User: What surface does this antibody Fv cover on its target, a peptidyl-tRNA hydrolase from unclassified Klosneuvirinae?

Target: METKKEDNIVMYIILNSDLSMTKGKCVSQACHVVQLITEKILRSGYESDHIPEEYIIYKKWSLCPTKIVLKATTEQLIRLSKMDGASEMIDDGQTQVHPDSLTCVGFAPSNKLYDIMKDFKLL

Starting Fv: VH: QVQLVQSGAEVKKPGASVKVSCKASGYTFTNSLIHWVRQAPGQGLEWMGTIRPKSGRTNYAQKFQGRVSMTRDTSTSTVYMELSSLRYEDTAVYYCAREDVYYFPDGFYIANRYLDYWGQGTLVTVSS VL: QSVLTQPASVSGSPGQSITISCTGTSSDVGEYIKVSWYQQHPGKAPKLMIYEVSKRPSGVSSRFSGSKSGNTASLTISGLQAEDEADYYCFSHVDIKTYVFGGGTKLTVL

Predicted complex (target, then binder):
Amino acid sequence: METKKEDNIVMYIILNSDLSMTKGKCVSQACHVVQLITEKILRSGYESDHIPEEYIIYKKWSLCPTKIVLKATTEQLIRLSKMDGASEMIDDGQTQVHPDSLTCVGFAPSNKLYDIMKDFKLL
Amino acid sequence: QVQLVQSGAEVKKPGASVKVSCKASGYTFTNSLIHWVRQAPGQGLEWMGTIRPKSGRTNYAQKFQGRVSMTRDTSTSTVYMELSSLRYEDTAVYYCAREDVYYFPDGFYIANRYLDYWGQGTLVTVSS
Amino acid sequence: QSVLTQPASVSGSPGQSITISCTGTSSDVGEYIKVSWYQQHPGKAPKLMIYEVSKRPSGVSSRFSGSKSGNTASLTISGLQAEDEADYYCFSHVDIKTYVFGGGTKLTVL
Repeated sequence: METKKEDNIVMYIILNSDLSMTKGKCVSQACHVVQLITEKILRSGYESDHIPEEYIIYKKWSLCPTKIVLKATTEQLIRLSKMDGASEMIDDGQTQVHPDSLTCVGFAPSNKLYDIMKDFKLL
Repeated sequence: QVQLVQSGAEVKKPGASVKVSCKASGYTFTNSLIHWVRQAPGQGLEWMGTIRPKSGRTNYAQKFQGRVSMTRDTSTSTVYMELSSLRYEDTAVYYCAREDVYYFPDGFYIANRYLDYWGQGTLVTVSS
Repeated sequence: QSVLTQPASVSGSPGQSITISCTGTSSDVGEYIKVSWYQQHPGKAPKLMIYEVSKRPSGVSSRFSGSKSGNTASLTISGLQAEDEADYYCFSHVDIKTYVFGGGTKLTVL
């Protein structure tokens, strides 16, 4: 149901299902991307004369900070990485994961992503 | 302040090689990707490839596979681009440019996908 | 992957607004594009004007703005000035490790 669309603000985190990552690696990728998203948004709010919409949405989200962790193929993640608010995690080849692989895409908190994200499976 | 300073202009004959340097300062050298971009006279910008200074790993545009080699020296904060088997059409200004990234200790990074600082360019002329 | 298509040239008079487009291929996840925009004056290195479609780096005039609709990103210059006459390029990753520039757009201020 579309009720509470403005109140249903979610941080989506999507991991690459084409990769053989351990549970620990998957968790660390999600943590990395959440850390960066948070730092970038908070910095933008402190450094701006006009408060960015992304910061306002973040502050609302932080009162009930729902995260949803999904999985997707590499091809799907590359396309998702080009959406507004996306941050991309890349393996530099110093781990047991594939070099130059896109391991994770995380999104800034948003109430506009459900129709896109509903088609991806939970991790 | 971030600076990328490139080596001076070069004149080469067809079939030779050229090696252009790009010295970075004002930031943590290993927290970046360095891109090489060229521009032939009167033409647009052409992406050649990247090097990741932290790992030394490279990715090259298909057009340049087999002819280009990118290396780095972390002790001098310098990257190098070497283009071999030069042709007349390789006459261009060659730029290095920085993509700032966030590296994590476990060898993963967040890609930013834009080039915030550029070197001044190095003219390479290929002529007989 | 996709080629970034820009018009070869655009023109405008001082004080007007102009828009330069950058179009990539559509995708199944929607028609998304994420680009940065670069201004290049003759004989000079390119300068970053817009990143992440719509964000301005420090020191870039608020006359420059970016937006997108579907798989088309746009650079808009309001209050056009003579100094805006330059070449403009969009830039994006094609996949995880490769990148492409648009063909470039020459902006002429009449």

Advisor: It covers two helices, an exposed strand and an acidic loop carrying Asp92 and Asp100. Binder residues are marked HC (heavy chain) or LC (light chain), and unmarked residues are the target's, all numbered sequentially along each chain. The structures and binding effects here are predicted, not measured. Each trial is compared with the incumbent, the best design so far.

User: In CDR-H3, HC Tyr102 touches Leu36, HC Phe104 touches His32 and Met89, and HC Ile110 touches Val33, Leu36 and Met89. Is complex formation favoured or disfavoured by HC Tyr102→Val, HC Phe104→Trp and HC Ile110→Val?

Advisor: Disfavoured, by prediction. The tryptophan trades Met89 for Leu36, HC Val102 makes no steady contact, and HC Val110 keeps only Leu36. Thinner coverage of this hydrophobic patch may be the cost.

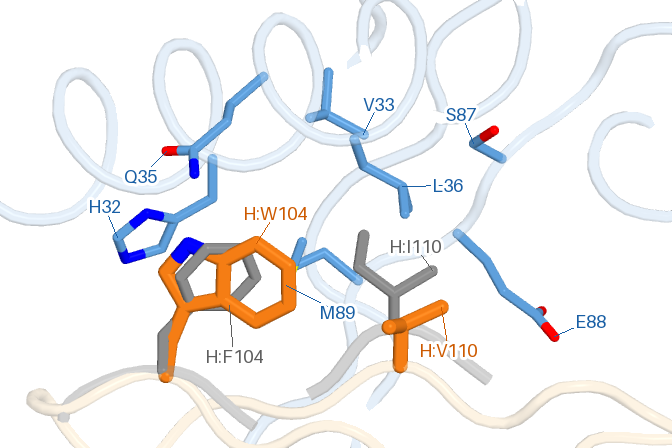
HC Ile110→Val and HC Phe104→Trp near His32, Leu36 and Met89, with old side chains gray, new ones orange and target residues blue. Each close-up shows one of several predicted models, with close polar atoms joined by dashes; the text counts only contacts that most of the models share.

User: HC Ser55 in CDR-H2 hydrogen-bonds to Asp92. LC Lys34 in CDR-L1 touches Lys82 and bonds to the backbone of Ser81 and Ala86. How would you describe the impact of HC Ser55→Tyr with LC Lys34→Arg?

Advisor: Negligible, most likely. The arginine adds a salt bridge to Glu88, while the tyrosine rests against Asp92 and Gln94 without the serine's bond. Gain and loss may cancel.

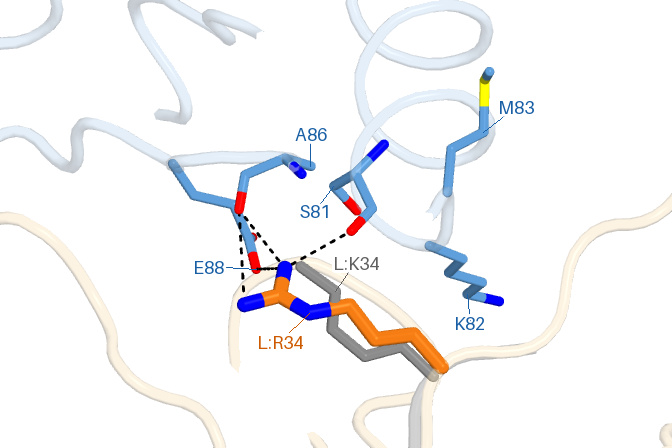
LC Lys34→Arg beside Ser81, Lys82 and Glu88.

User: LC Ile96 in CDR-L3 contacts Ile78, Ser101 and Leu102, and HC Ile110 sits on its hydrophobic patch. If we make HC Ile110→Trp and LC Ile96→Ala, do we lose affinity?

Advisor: No, we are predicted to gain it, so this becomes the incumbent. The tryptophan leaves Val33 and Met89 but spans Leu36, Lys40, Ser87 and Glu88, while the alanine gives up Ile78. The broad ring plausibly helps by bridging helix and strand, though neither substitution is tested alone.

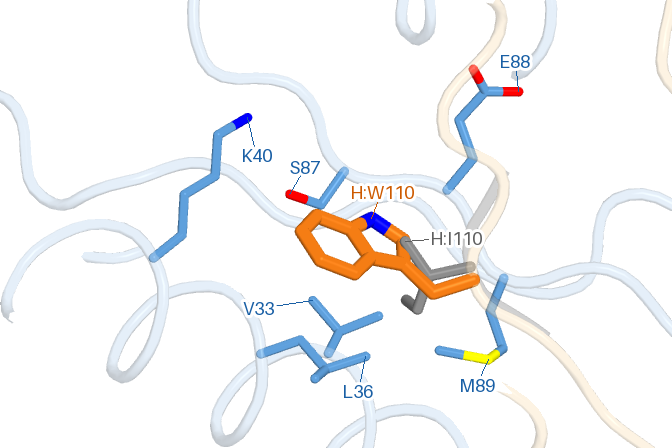
HC Ile110→Trp among Leu36, Lys40, Ser87 and Glu88.

User: HC Tyr102 lies against Leu36, and neighbouring HC Tyr103 hydrogen-bonds and packs with Asp92. Does HC Tyr102→Leu with HC Tyr103→Trp represent an improvement?

Advisor: No, a predicted regression. The leucine still meets Leu36 and the tryptophan still bonds to Asp92. Elsewhere, HC Ser55 loses Asp92 and HC Phe108 loses Met89, suggesting that the loops sit less well.

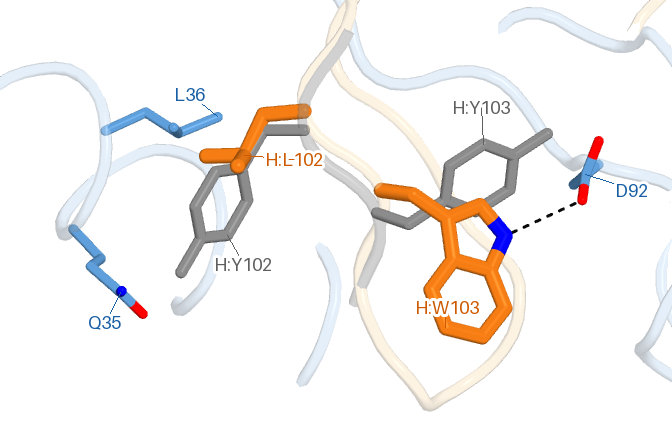
HC Tyr103→Trp and HC Tyr102→Leu with Gln35, Leu36 and Asp92.

User: LC Asp28 in CDR-L1 has no steady contact, and LC Lys97 in CDR-L3 leans on Asp100. Do LC Asp28→Glu and LC Lys97→Arg favour or disfavour the complex?

Advisor: They strongly disfavour it in the prediction. The glutamate grazes Lys82 and the arginine adds a hydrogen bond to His98. However, HC Ala111 loses its backbone bond with Glu88, and HC Ser55 and HC Tyr103 lose their bonds to Asp92. The longer side chains may unsettle the fit.

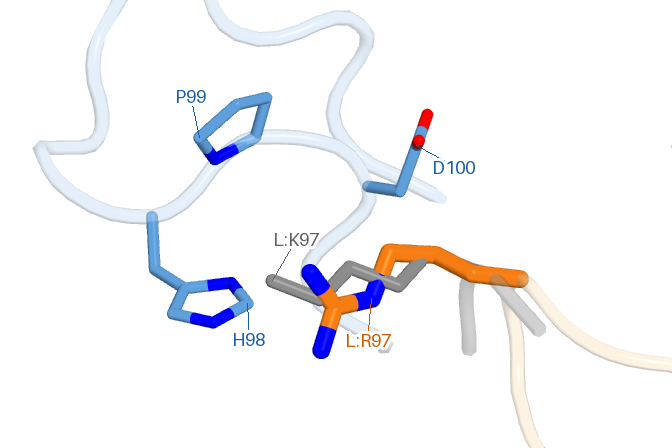
LC Lys97→Arg near His98, Pro99 and Asp100.

User: HC Ser55 bonds to Asp92 and touches Gln94. LC His93 in CDR-L3 bonds to Ser81 and lies against it and Lys82. What is the impact of HC Ser55→His with LC His93→Asp?

Advisor: Probably negligible. The new histidine keeps the Asp92 bond, and the aspartate binds Lys82 through its backbone and a salt bridge. That charge pair may merely compensate for losing Ser81.

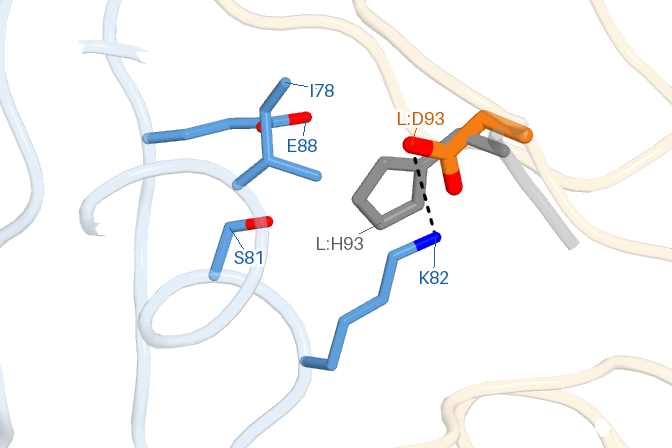
LC His93→Asp beside Ser81 and Lys82.

User: HC Trp110 spans helix and strand, LC Val94 brushes Ile78 and Lys82, and LC Ala96 touches Ser101 and Leu102. Do we lose affinity with HC Trp110→Ile, LC Val94→Glu and LC Ala96→Pro?

Advisor: Yes, predicted affinity falls. The isoleucine meets only Leu36 and Met89, the glutamate's backbone bonds to Lys82, and the proline touches Ile78 and Leu102. This fits a benefit from tryptophan, although the LC substitutions could also be responsible.

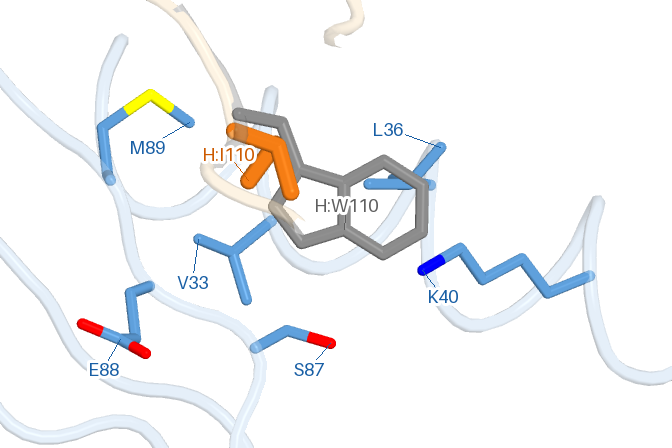
HC Trp110→Ile among Leu36, Lys40, Ser87 and Met89.

User: LC His93 still has its hydrogen bond to Ser81 and its contact with Lys82. Is LC His93→Phe alone an improvement?

Advisor: Yes, a predicted improvement, and it is carried forward. The phenylalanine gives up that bond but lies against both residues, and its backbone bonds to Lys82. A less polar ring probably suits the lysine's hydrocarbon stem and costs less to remove from water.

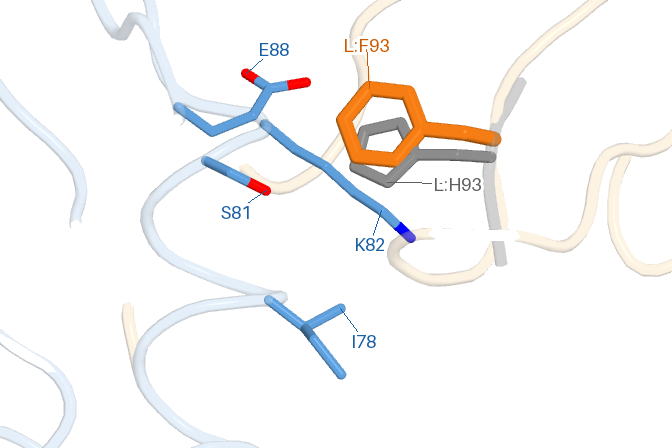
LC His93→Phe next to Ser81 and Lys82.

User: HC Asp100 in CDR-H3 has no steady contact. LC Lys34 engages Lys82 and the Ser81 backbone, and LC Lys97 touches the target's Asp100. Is complex formation favoured by HC Asp100→Gly, LC Lys34→Arg and LC Lys97→Val?

Advisor: Favoured, in the model, and all three join the incumbent. The arginine adds Met83 and a salt bridge to Glu88, the valine keeps the lysine's contact, and the glycine touches nothing steadily. Removing a negative charge might suit this acidic target surface. Arginine's longer reach may help too, but it brought no net gain earlier alongside HC Ser55→Tyr.

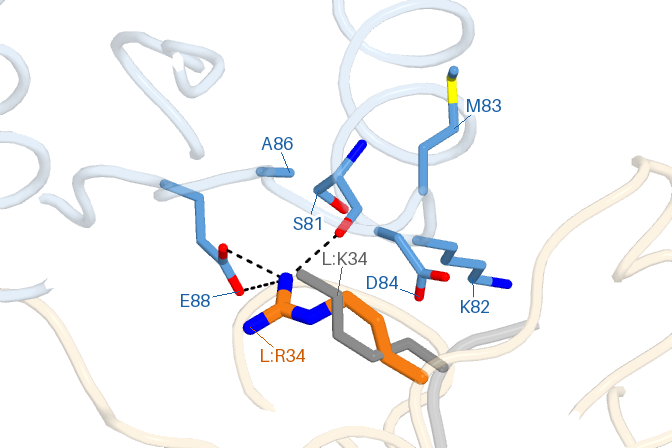
LC Lys34→Arg near Lys82, Met83 and Glu88.

User: HC Arg57 in CDR-H2 bonds to the Asp92 backbone, contacts Asp92 and Pro99, and forms a salt bridge with Asp100. How much does HC Arg57→Asn matter?

Advisor: Very little, most likely. The asparagine retains only the bond to the Asp92 backbone. The salt bridge seems dispensable, perhaps because HC Arg52 also pairs with this loop's aspartates.

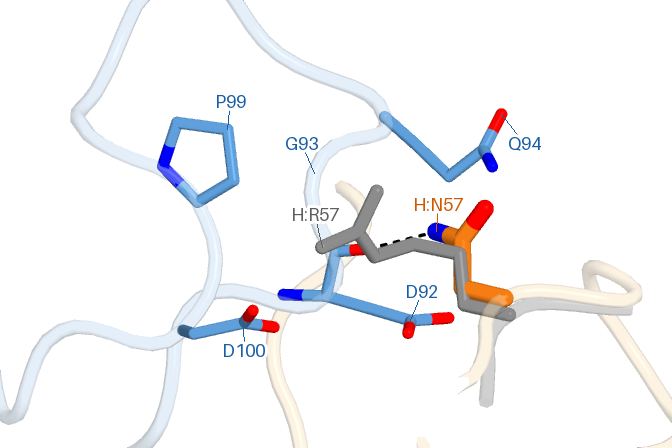
HC Arg57→Asn beside Asp92, Pro99 and Asp100.

User: HC Phe108 in CDR-H3 nestles among Lys25, Gln29, Met89, Asp91, Thr95 and Thr103. Does HC Phe108→Gly cost affinity?

Advisor: Yes, affinity is expected to fall. Glycine only skims Met89, Ile90 and Asp91. It probably leaves a pocket empty and makes the loop more flexible.

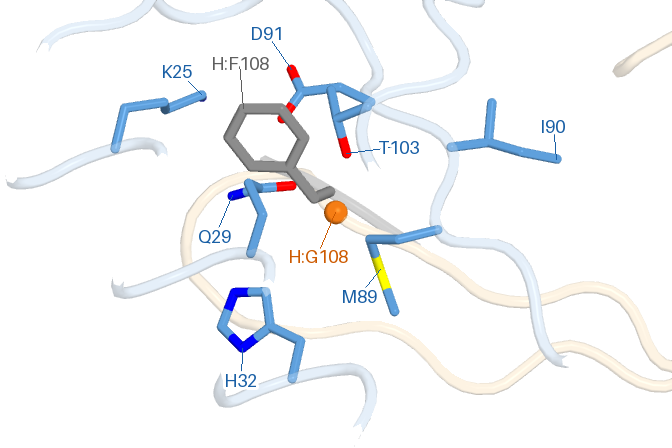
HC Phe108→Gly among Lys25, Gln29, Met89 and Thr103.

User: HC Asp106 in CDR-H3 hydrogen-bonds and packs with His32, while LC Asp95 in CDR-L3 touches Ile78. Does HC Asp106→Ser with LC Asp95→Phe improve binding?

Advisor: No, a large predicted regression. The serine leaves His32 and just grazes Gln94 and Thr95, while the phenylalanine stays on Ile78. Losing the histidine's partner is a plausible cause, though the added LC bulk may contribute.

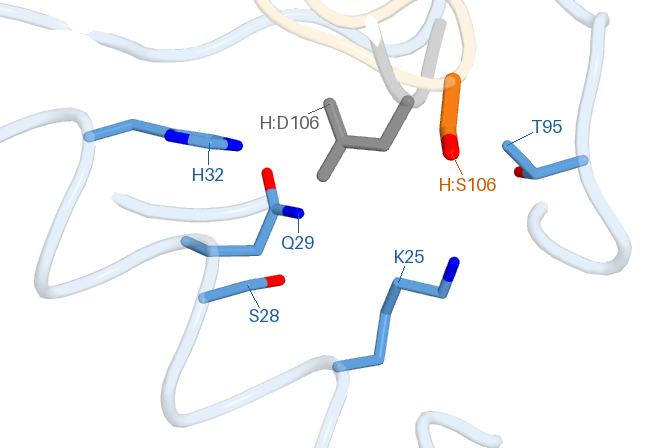
HC Asp106→Ser near His32 and Thr95.

User: HC Tyr103 rests on Asp92, and HC Phe108 fills its pocket. Is the complex favoured or disfavoured by HC Tyr103→Asp and HC Phe108→Ile?

Advisor: Neither; predicted formation is about unchanged. The aspartate makes no steady contact, and the isoleucine meets Gln29, His32, Met89, Ile90 and Asp91. Given the glycine result, this pocket seems to want hydrophobic bulk, which need not be aromatic.

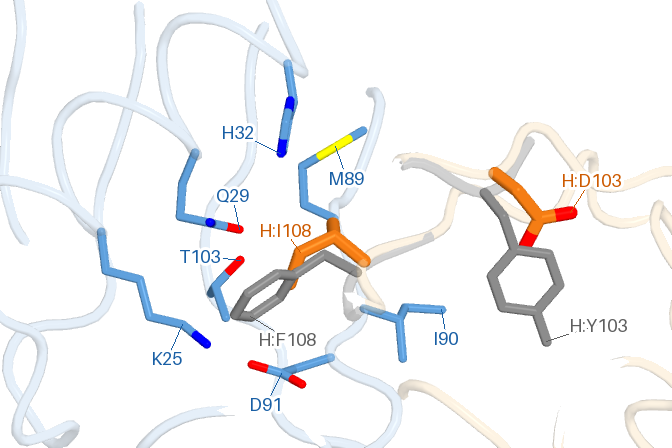
HC Phe108→Ile and HC Tyr103→Asp, with Gln29, His32 and Met89.

User: HC Tyr102 now bonds to Gln35 as well as touching Leu36. HC Tyr109 pairs backbones with Ile90 and lies against it and Asp92. What is the impact of HC Tyr102→Leu with HC Tyr109→Lys?

Advisor: Strongly negative, most likely. The lysine keeps those contacts and adds a salt bridge to Asp92, but the leucine loses Gln35 and scarcely reaches Leu36. HC Ser55 also loses its Asp92 bond. The new charge pair apparently cannot replace what the tyrosines provide.

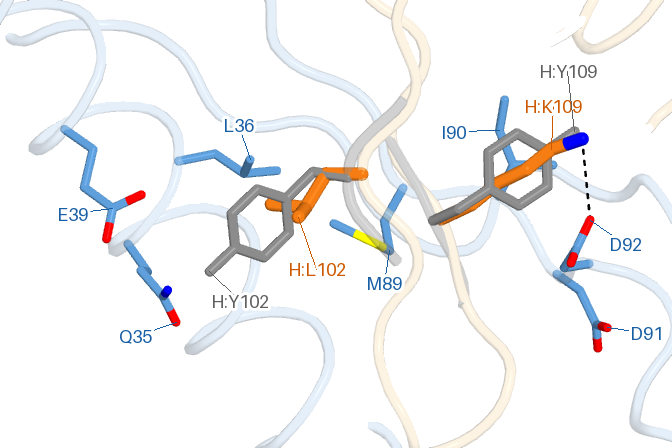
HC Tyr109→Lys and HC Tyr102→Leu near Gln35, Leu36, Ile90 and Asp92.

User: Those tyrosines keep their contacts in the incumbent, where LC Arg34 engages Ser81, Lys82, Met83 and Glu88. Do we lose affinity with HC Tyr102→Phe, HC Tyr109→Arg and LC Arg34→Lys?

Advisor: Yes, modelled affinity drops. The phenylalanine has no steady contact, suggesting that the tyrosine's hydroxyl helps position the ring. HC Arg109 gains a salt bridge to Asp92, while LC Lys34 gains the Ala86 backbone but loses Met83 and Glu88. Any of the three could contribute.

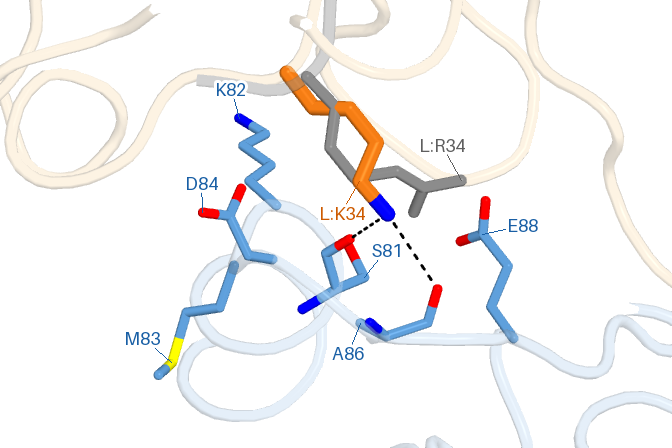
LC Arg34→Lys beside Met83, Ala86 and Glu88.

User: HC Tyr102 holds Gln35 and Leu36, LC Ile33 in CDR-L1 skims Lys82 and Asp84, and LC Phe93 covers Ser81 and Lys82. Is the variant with HC Tyr102→Asn, LC Ile33→Trp and LC Phe93→Val an improvement?

Advisor: No, it is predicted to be much worse. The tryptophan settles against Lys82, but the valine hardly reaches that residue and the asparagine has no steady partner. Removing two well-placed rings probably outweighs adding one.

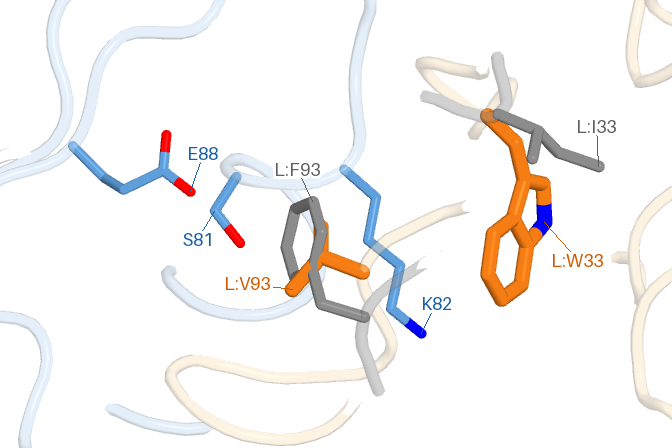
LC Phe93→Val and LC Ile33→Trp near Ser81 and Lys82.

User: Which design is best overall?

Advisor: The incumbent, carrying HC Asp100→Gly, HC Ile110→Trp, LC Lys34→Arg, LC His93→Phe, LC Ile96→Ala and LC Lys97→Val. It is predicted to bind far better than the start, with a confidently modelled interface.

Final Fv: VH: QVQLVQSGAEVKKPGASVKVSCKASGYTFTNSLIHWVRQAPGQGLEWMGTIRPKSGRTNYAQKFQGRVSMTRDTSTSTVYMELSSLRYEDTAVYYCAREGVYYFPDGFYWANRYLDYWGQGTLVTVSS VL: QSVLTQPASVSGSPGQSITISCTGTSSDVGEYIRVSWYQQHPGKAPKLMIYEVSKRPSGVSSRFSGSKSGNTASLTISGLQAEDEADYYCFSFVDAVTYVFGGGTKLTVL

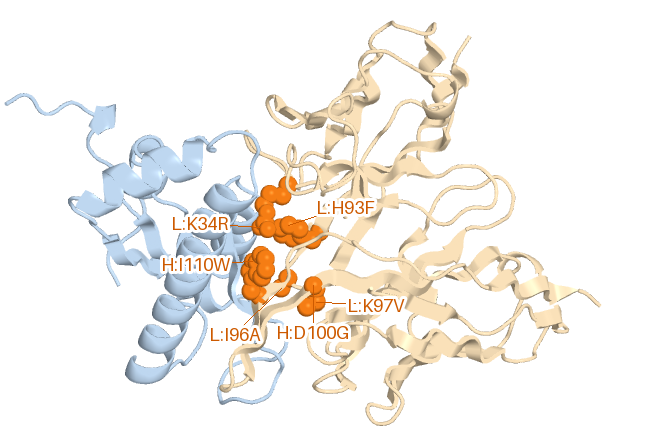
The whole final complex, with the target pale blue, the binder pale orange and side chains that differ from the start as orange spheres.

User: What does this target want from a binder?

Advisor: The predictions favour a CDR-H3 that pairs its backbone with Ile90 and Asp92 and covers the surface around Leu36 and Met89. Single substitutions support hydrophobic bulk at HC 108 and phenylalanine at LC 93, against Ser81 and Lys82.

Combined substitutions point, less firmly, to tryptophan at HC 110, tyrosines at HC 102 and HC 109, aspartate at HC 106 for His32, and arginine at LC 34 for Glu88. HC 57 and HC 103 appear more tolerant.

The predictions argue against emptying the HC 108 pocket or trading well-seated rings for small or charged side chains. A new salt bridge, even to the acidic loop, does not reliably improve predicted binding.